# Refining a minibinder against a protease inhibitor I42 family protein

The target is a protease inhibitor I42 family protein from Anaerolineae.

Target sequence: MKRTGLLFCLLLALAAVGCQSKAGQTILTEENNGQTITVAAGSEIVIKLEGNITTGYSWSVQDLDAQYLQQQGEEEYKSESDLIGAGGVSTFTFKAMQSGQTTLKMIYSRPFEKNTPPEKVFEISVDIQ

Starting binder: QDKKKLIKYLRKKIKIHFKQIKNYIKQIKYYMKKIKKELKKKNKNKKQKLKNIKNKLQKIKILKKDMIKTILELFKLMIEYFILVFIQ

A model of the two together, with the target as the first chain:
Amino acid sequence: MKRTGLLFCLLLALAAVGCQSKAGQTILTEENNGQTITVAAGSEIVIKLEGNITTGYSWSVQDLDAQYLQQQGEEEYKSESDLIGAGGVSTFTFKAMQSGQTTLKMIYSRPFEKNTPPEKVFEISVDIQ
Amino acid sequence: QDKKKLIKYLRKKIKIHFKQIKNYIKQIKYYMKKIKKELKKKNKNKKQKLKNIKNKLQKIKILKKDMIKTILELFKLMIEYFILVFIQ
């Protein structure tokens, strides 16, 4: 039990460090929810979130401060397979515009139905250097 | 007793399938409205505009495929219900 708990903590730390894959681009997933992410000004943040549009739910940006983060293009959705009812991945790209601190909040909801509460929230703090 | 349970089961499944079809229609209308808005934008980047429209069309394609399957399943369920209630 103690050895498995220590190994789990080490894997979490390695996963957080491994979120950066390229110079000028930081790739995030749901594992980064609630984290503070440090990036350079002018770099891109790419967020990949699992979902399933056949359920009526989709990811969208709820809060974004355009002085600090600007979305690049629209969300791109890709199904995992051609099977009926298959889930997929939504990809959002943001550019870090200037030094400072900001937050980014995204929700998983049914956008065609107003007043439907979100099923999931993805929220990060972004420290732009 | 068993017939009563099967009738209740079929009615529940029929209701769920109607609700799901209604949801697909709402989703498709939503993406169609978004495409219409994209077509009206006076943006200079035609390549990005086309990409945005293609992304929405792909979502509609996924939803249409699942909606058609659901309609076919609903039709089968309605036939089963009719036979059970009016023939058996």

All structures and effects described here are computed predictions, plausible but untested by experiment.

## 1. K65R

The replacement K65R leaves predicted binding about the same. The binder's lysine rests against target I84, and arginine keeps that contact while adding a salt bridge to target D82. An exposed charge pair may barely repay the cost of shedding its water. The starting sequence remains the working design.

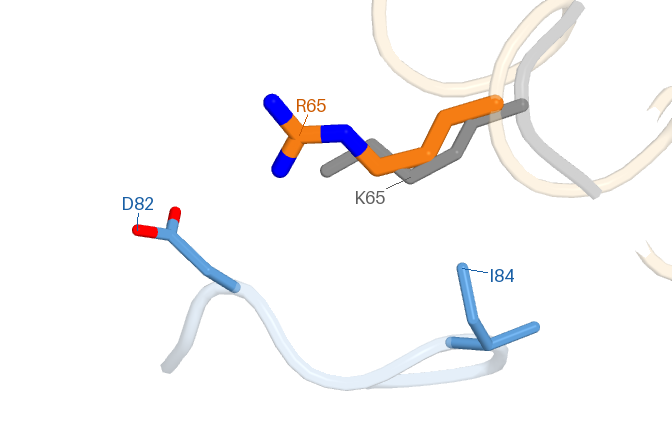
K65R beside target D82 and I84, with the old side chain gray, the new one orange and target residues blue. In every panel, a dashed line is a polar contact in that particular model; some don't hold up in repeat predictions, and the text doesn't count them.

## 2. N23I/Q27M

With N23I/Q27M, the design is expected to be a stronger binder, and it becomes the working design. Both sites lie in the binder's first helix. Methionine gives up glutamine's hydrogen bond to the target G56 backbone, but still lies against target G56 and F112 and also reaches P111. At position 23, asparagine grazes target R110 and E113, whereas isoleucine grazes T54, T55, G56 and R110. Binder L63 also meets target I53.

Nonpolar side chains plausibly suit this patch of glycine, proline and phenylalanine, although neither replacement can be credited alone.

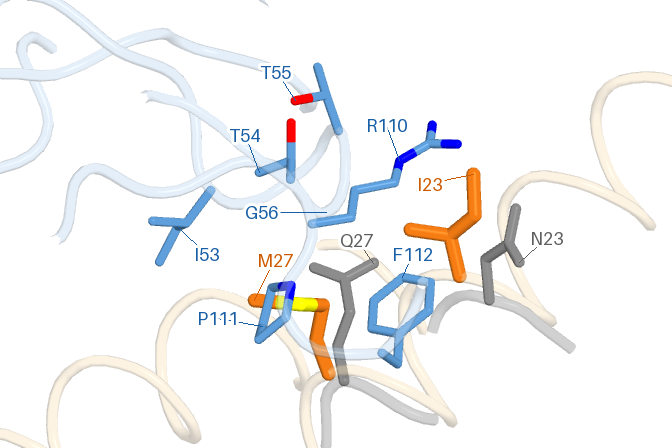
Q27M and N23I with target I53, T54, T55, G56, R110, P111 and F112.

## 3. N55T

N55T brings a predicted loss and is dropped. In the binder's second helix, asparagine brushes target E75 and E76, while threonine brushes only E75. Such faint contacts explain little. Threonine branches close to the backbone, which may make it a poorer fit for the helix.

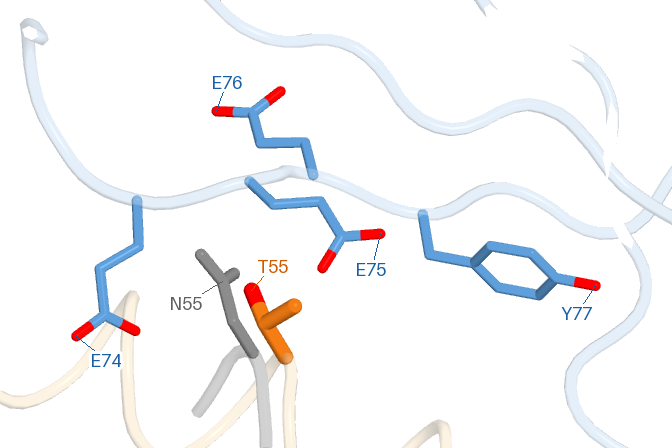
N55T near target E74, E75, E76 and Y77.

## 4. I62Y

The I62Y variant is expected to be a weaker binder, so isoleucine stays. Tyrosine preserves this second-helix position's contacts with target I53 and Y77 and extends to S79. That does not explain the loss, though the larger ring may fit the space less comfortably.

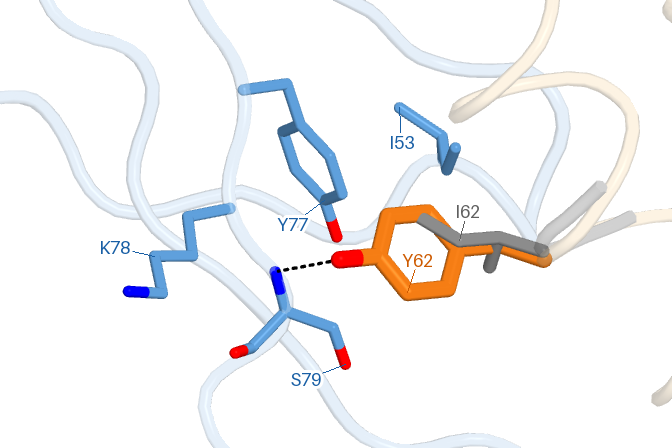
I62Y with target I53, Y77, K78 and S79.

## 5. Q20T/D66Y

Q20T/D66Y produces a large predicted loss and is discarded. Binder Q20 hydrogen-bonds to the target T54 backbone, whereas the shorter threonine makes no lasting contact. Binder D66 touches target I84 and hydrogen-bonds to the G85 backbone. Tyrosine trades that bond for others to the backbone of target S81 and L83, while lying against T54, L83 and I84.

The original backbone bonds may matter more than the added surface, but this round cannot apportion the loss between the replacements.

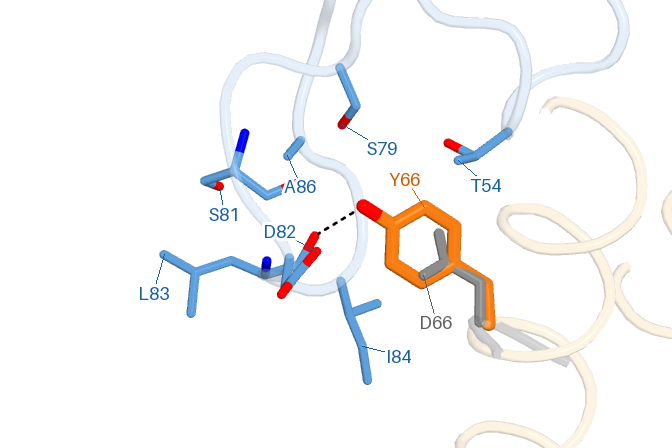
D66Y among target T54, S79, S81, D82, L83, I84 and A86.

## 6. I23F

For I23F, the result is a predicted loss, and the working design keeps isoleucine. Phenylalanine presses against target T55, G56 and R110, which isoleucine only skims, and binder Y30, K51 and K65 gain contacts too. However, binder Q20 and Y24 both lose their hold on target T54, and binder L63 leaves target I53. The ring may win its own contacts by shifting the binder away from more useful ones.

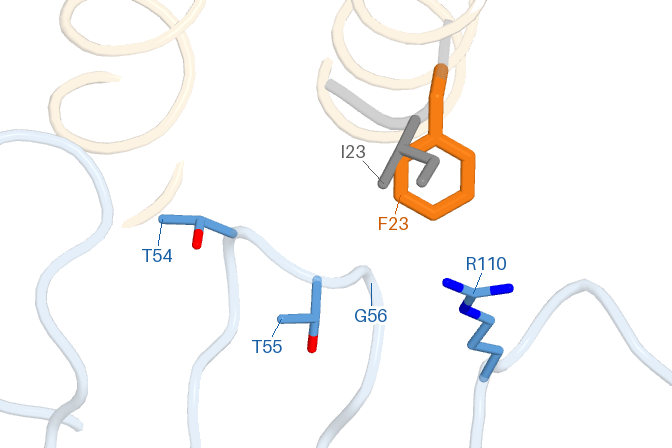
I23F beside target T54, T55, G56 and R110.

## 7. I23H

I23H is expected to make a much weaker binder and is set aside. Isoleucine's light contacts give way to no steady contact at all, and binder M27 exchanges target P111 for T54. Together with the previous round, this suggests that position 23 accommodates rings poorly, especially a polar one.

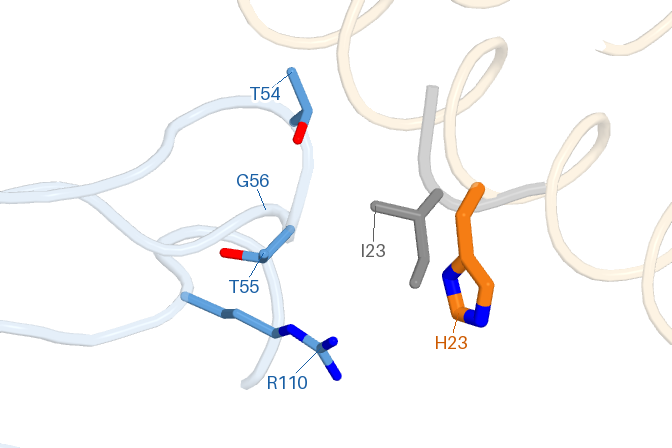
I23H beside target T54, T55, G56 and R110.

## 8. N55L/D66Q

N55L/D66Q yields a predicted gain, and both replacements enter the working design. Where asparagine only brushes the target, leucine, a good helix former, settles against target E74 and E76. Glutamine retains aspartate's contact with target I84 and its bond to the G85 backbone, adding contact with T54 and a bond to the L83 backbone. Its amide can both donate and accept hydrogen bonds, and it brings no negative charge near target D82.

Elsewhere, binder K69 bonds to the target D82 backbone, while binder K51 loses its salt bridge to target E76 and binder I62 leaves target I53. Either replacement, or both, could account for the gain.

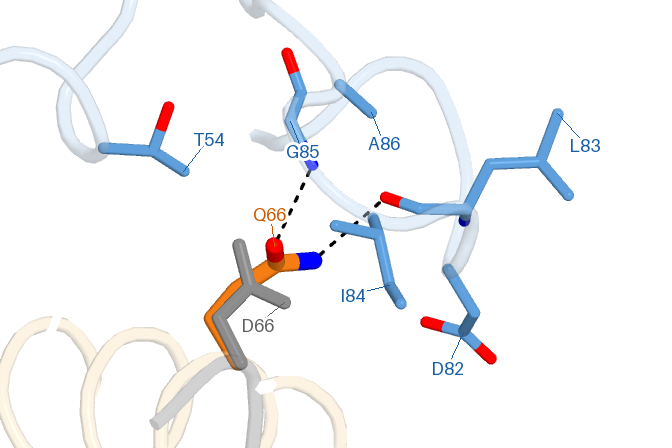
D66Q with target T54, D82, L83, I84, G85 and A86.

## 9. K56N

The K56N variant is expected to be a stronger binder and becomes the working design. Lysine's salt bridge to target E74 gives way to a simple contact from asparagine, and the neighbors reorganize. Binder K34 takes over the salt bridge, binder N52 touches target G73 and bonds to the E74 backbone, and binder E38 no longer sits near the like charge of target E74. The shorter side chain probably allows a better arrangement around this glutamate, so a salt bridge is best judged with its surroundings.

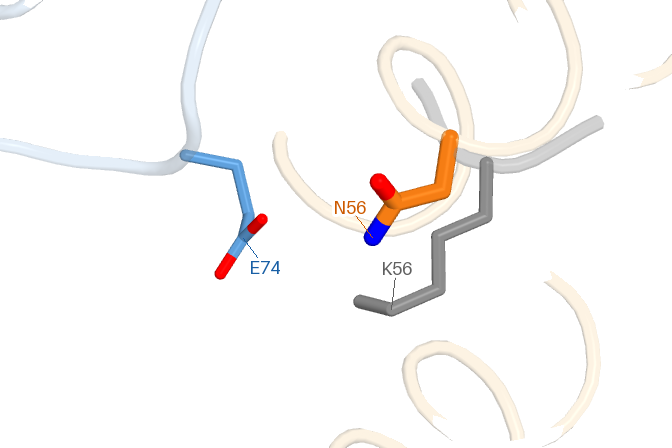
K56N next to target E74.

## 10. Y24H

Y24H makes no appreciable difference to predicted binding and is not kept. Either ring leans from the first helix onto target T54, and with histidine, binder L63 touches T54 too. Tyrosine's hydroxyl appears dispensable.

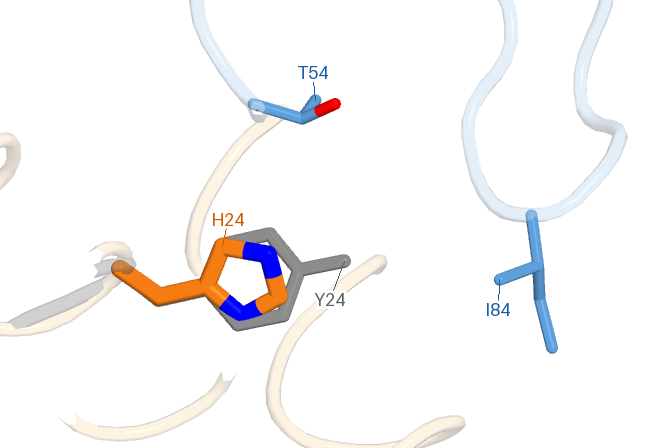
Y24H with target T54 and I84.

## 11. Y31F/Q58N

Predicted binding holds level with Y31F/Q58N, so the working design stands. Phenylalanine meets target I53 just as tyrosine does. At binder position 58, a glancing contact with target Y77 becomes a hydrogen bond to its backbone, without evident benefit to the pair.

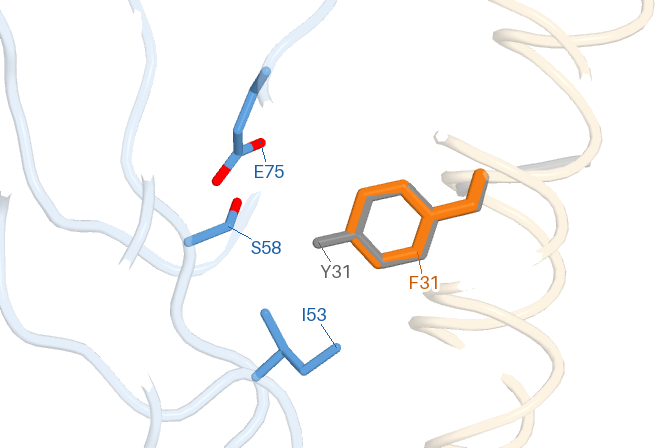
Y31F near target I53, S58 and E75.

## 12. K29E

K29E is predicted to be neutral and is left out. Neither side chain at this first-helix position steadily engages the target, which probably explains why reversing the charge matters so little.

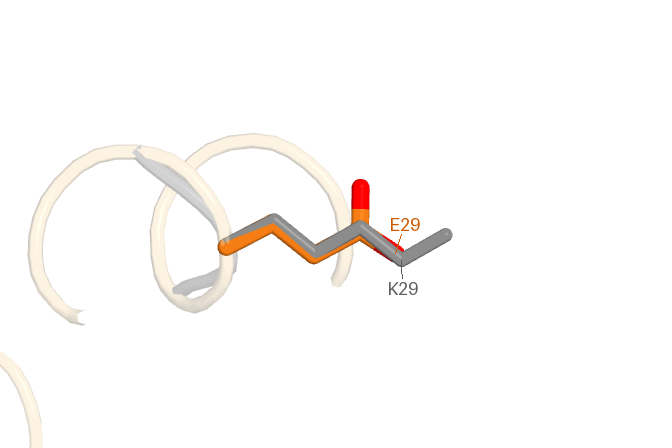
K29E, with no target residue close enough to be drawn.

## 13. M27R/Q66K

A large predicted loss follows M27R/Q66K, and neither replacement is retained. Arginine keeps methionine's contacts with target G56 and P111 and bonds to S58, but loses F112. Lysine still touches target T54, yet gives up I84 and the backbone bonds to L83 and G85, bonding to the A86 backbone instead. Binder Y31 also leaves target I53, and binder E38 again approaches the like-charged target E74.

Charge may be costly on the nonpolar patch, and lysine cannot accept hydrogen bonds as glutamine can. Their separate effects are unknown.

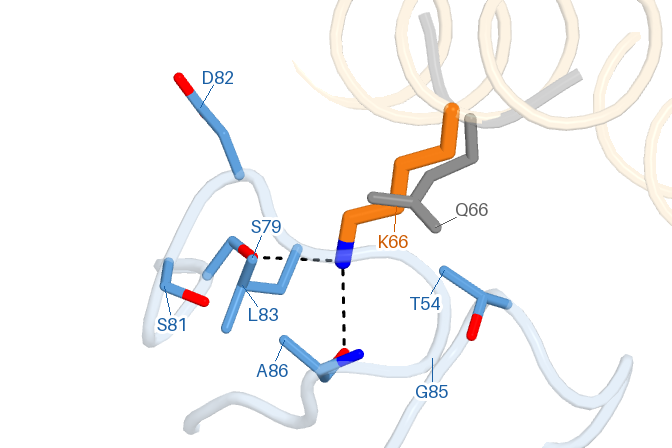
Q66K among target T54, S79, S81, D82, L83, G85 and A86.

## 14. K37I/F86H

K37I/F86H is expected to bind about as well as the working design, which stays unchanged. Neither binder position has a lasting target contact before or after. Binder Y31 loses touch with target I53, apparently at little cost.

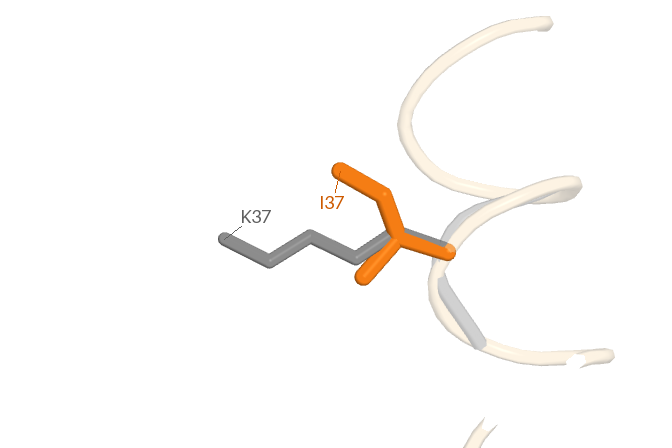
K37I, with no target residue near enough to be shown.

## 15. Y24H/Y31F

Combining Y24H/Y31F gives neither a predicted gain nor a loss, and both tyrosines stay. The new rings maintain the contacts with target T54 and I53, respectively, and binder L63 again reaches T54. Both sites seem tolerant of a related ring.

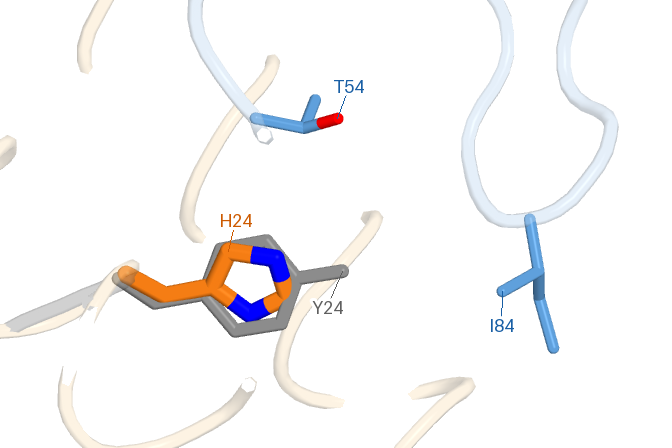
Y24H alongside target T54 and I84.

## 16. Y31F

On its own, Y31F leaves predicted binding essentially unchanged and is not adopted. Contact with target I53 survives removal of the hydroxyl, suggesting that the ring provides it.

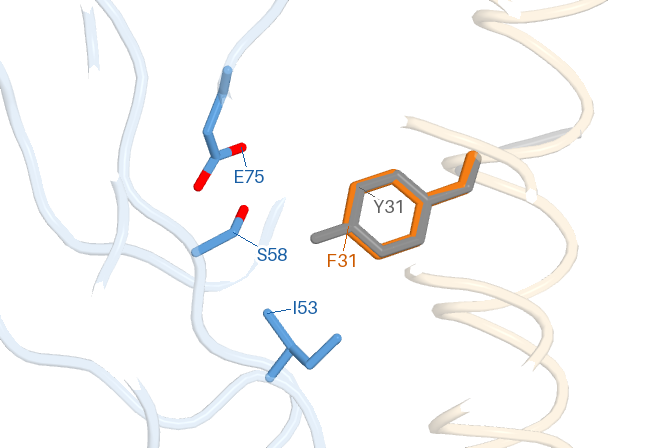
Y31F with target I53, S58 and E75.

## 17. Y24H/E38N

Y24H/E38N comes out about even in predicted binding and is not carried forward. Histidine keeps the contact with target T54 and adds a bond to its backbone, while binder L63 also meets T54. Binder E38 has no steady contact, whereas asparagine bonds to target E74. These new hydrogen bonds may merely replace bonds to water.

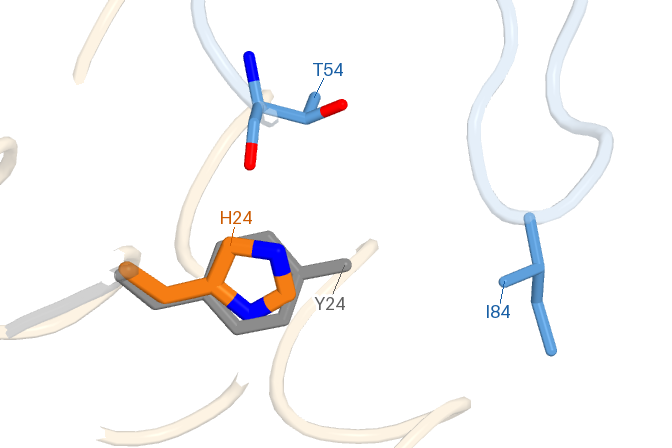
Y24H near target T54 and I84.

## 18. Q48N

With Q48N, no real change in binding is expected, and glutamine stays. The shorter asparagine loses only a faint contact with target G73, which probably contributes little.

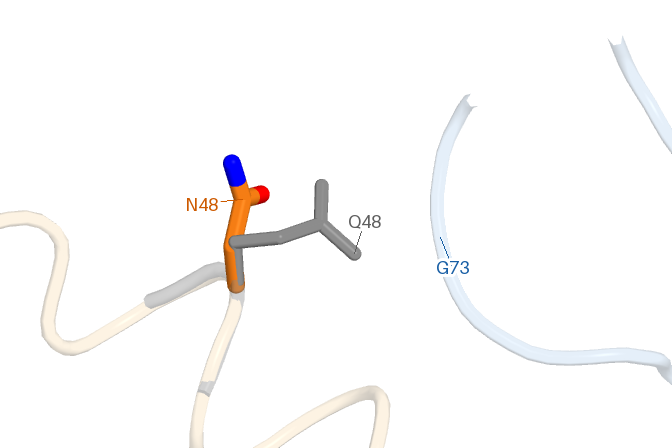
Q48N near target G73.

## The resulting design

The best design carries N23I/Q27M/N55L/K56N/D66Q, from rounds 2, 8 and 9. It is expected to be a much stronger binder than the starting sequence, and its interface is predicted with confidence.

Final binder: QDKKKLIKYLRKKIKIHFKQIKIYIKMIKYYMKKIKKELKKKNKNKKQKLKNIKLNLQKIKILKKQMIKTILELFKLMIEYFILVFIQ

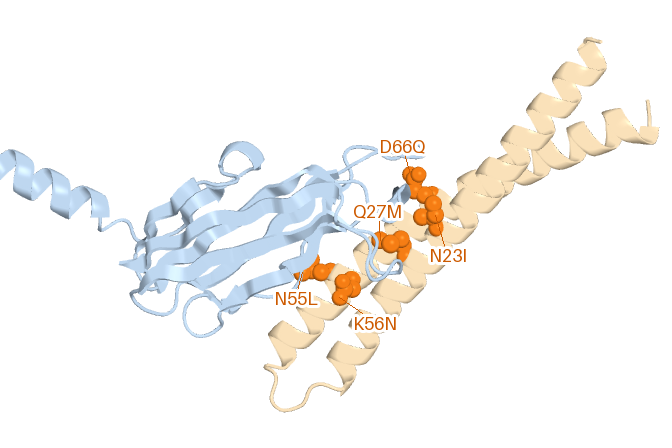
The whole final complex, with the target pale blue, the binder pale orange and side chains that differ from the start as orange spheres.

## What this target wants from a binder

On the binder's first helix, the predictions favor nonpolar side chains without rings at positions 23 and 27, tested together as isoleucine and methionine. I23 meets target T55, and M27 covers target G56, P111 and F112, flanked by binder K26 and Y30. Binder Q20 supplies an amide long enough to reach the target T54 backbone, while related rings serve about equally at positions 24 and 31.

On the second helix, they favor leucine at 55, against target E74 and E76, together with glutamine at 66, bonded to the backbone of target L83 and G85. A short, neutral asparagine at 56 goes with binder K34 and N52 engaging target E74. Binder K59 and K65 pair with target E75 and D82, and the aliphatic I62 and L63 meet target Y77 and I53.

The predictions argue against phenylalanine or histidine at binder position 23, threonine at 55, tyrosine at 62, and the pairs Q20T/D66Y and M27R/Q66K. They favor a good fit to the nonpolar patch and preserved bonds to the target's loop backbones over extra bulk or additional polar contacts.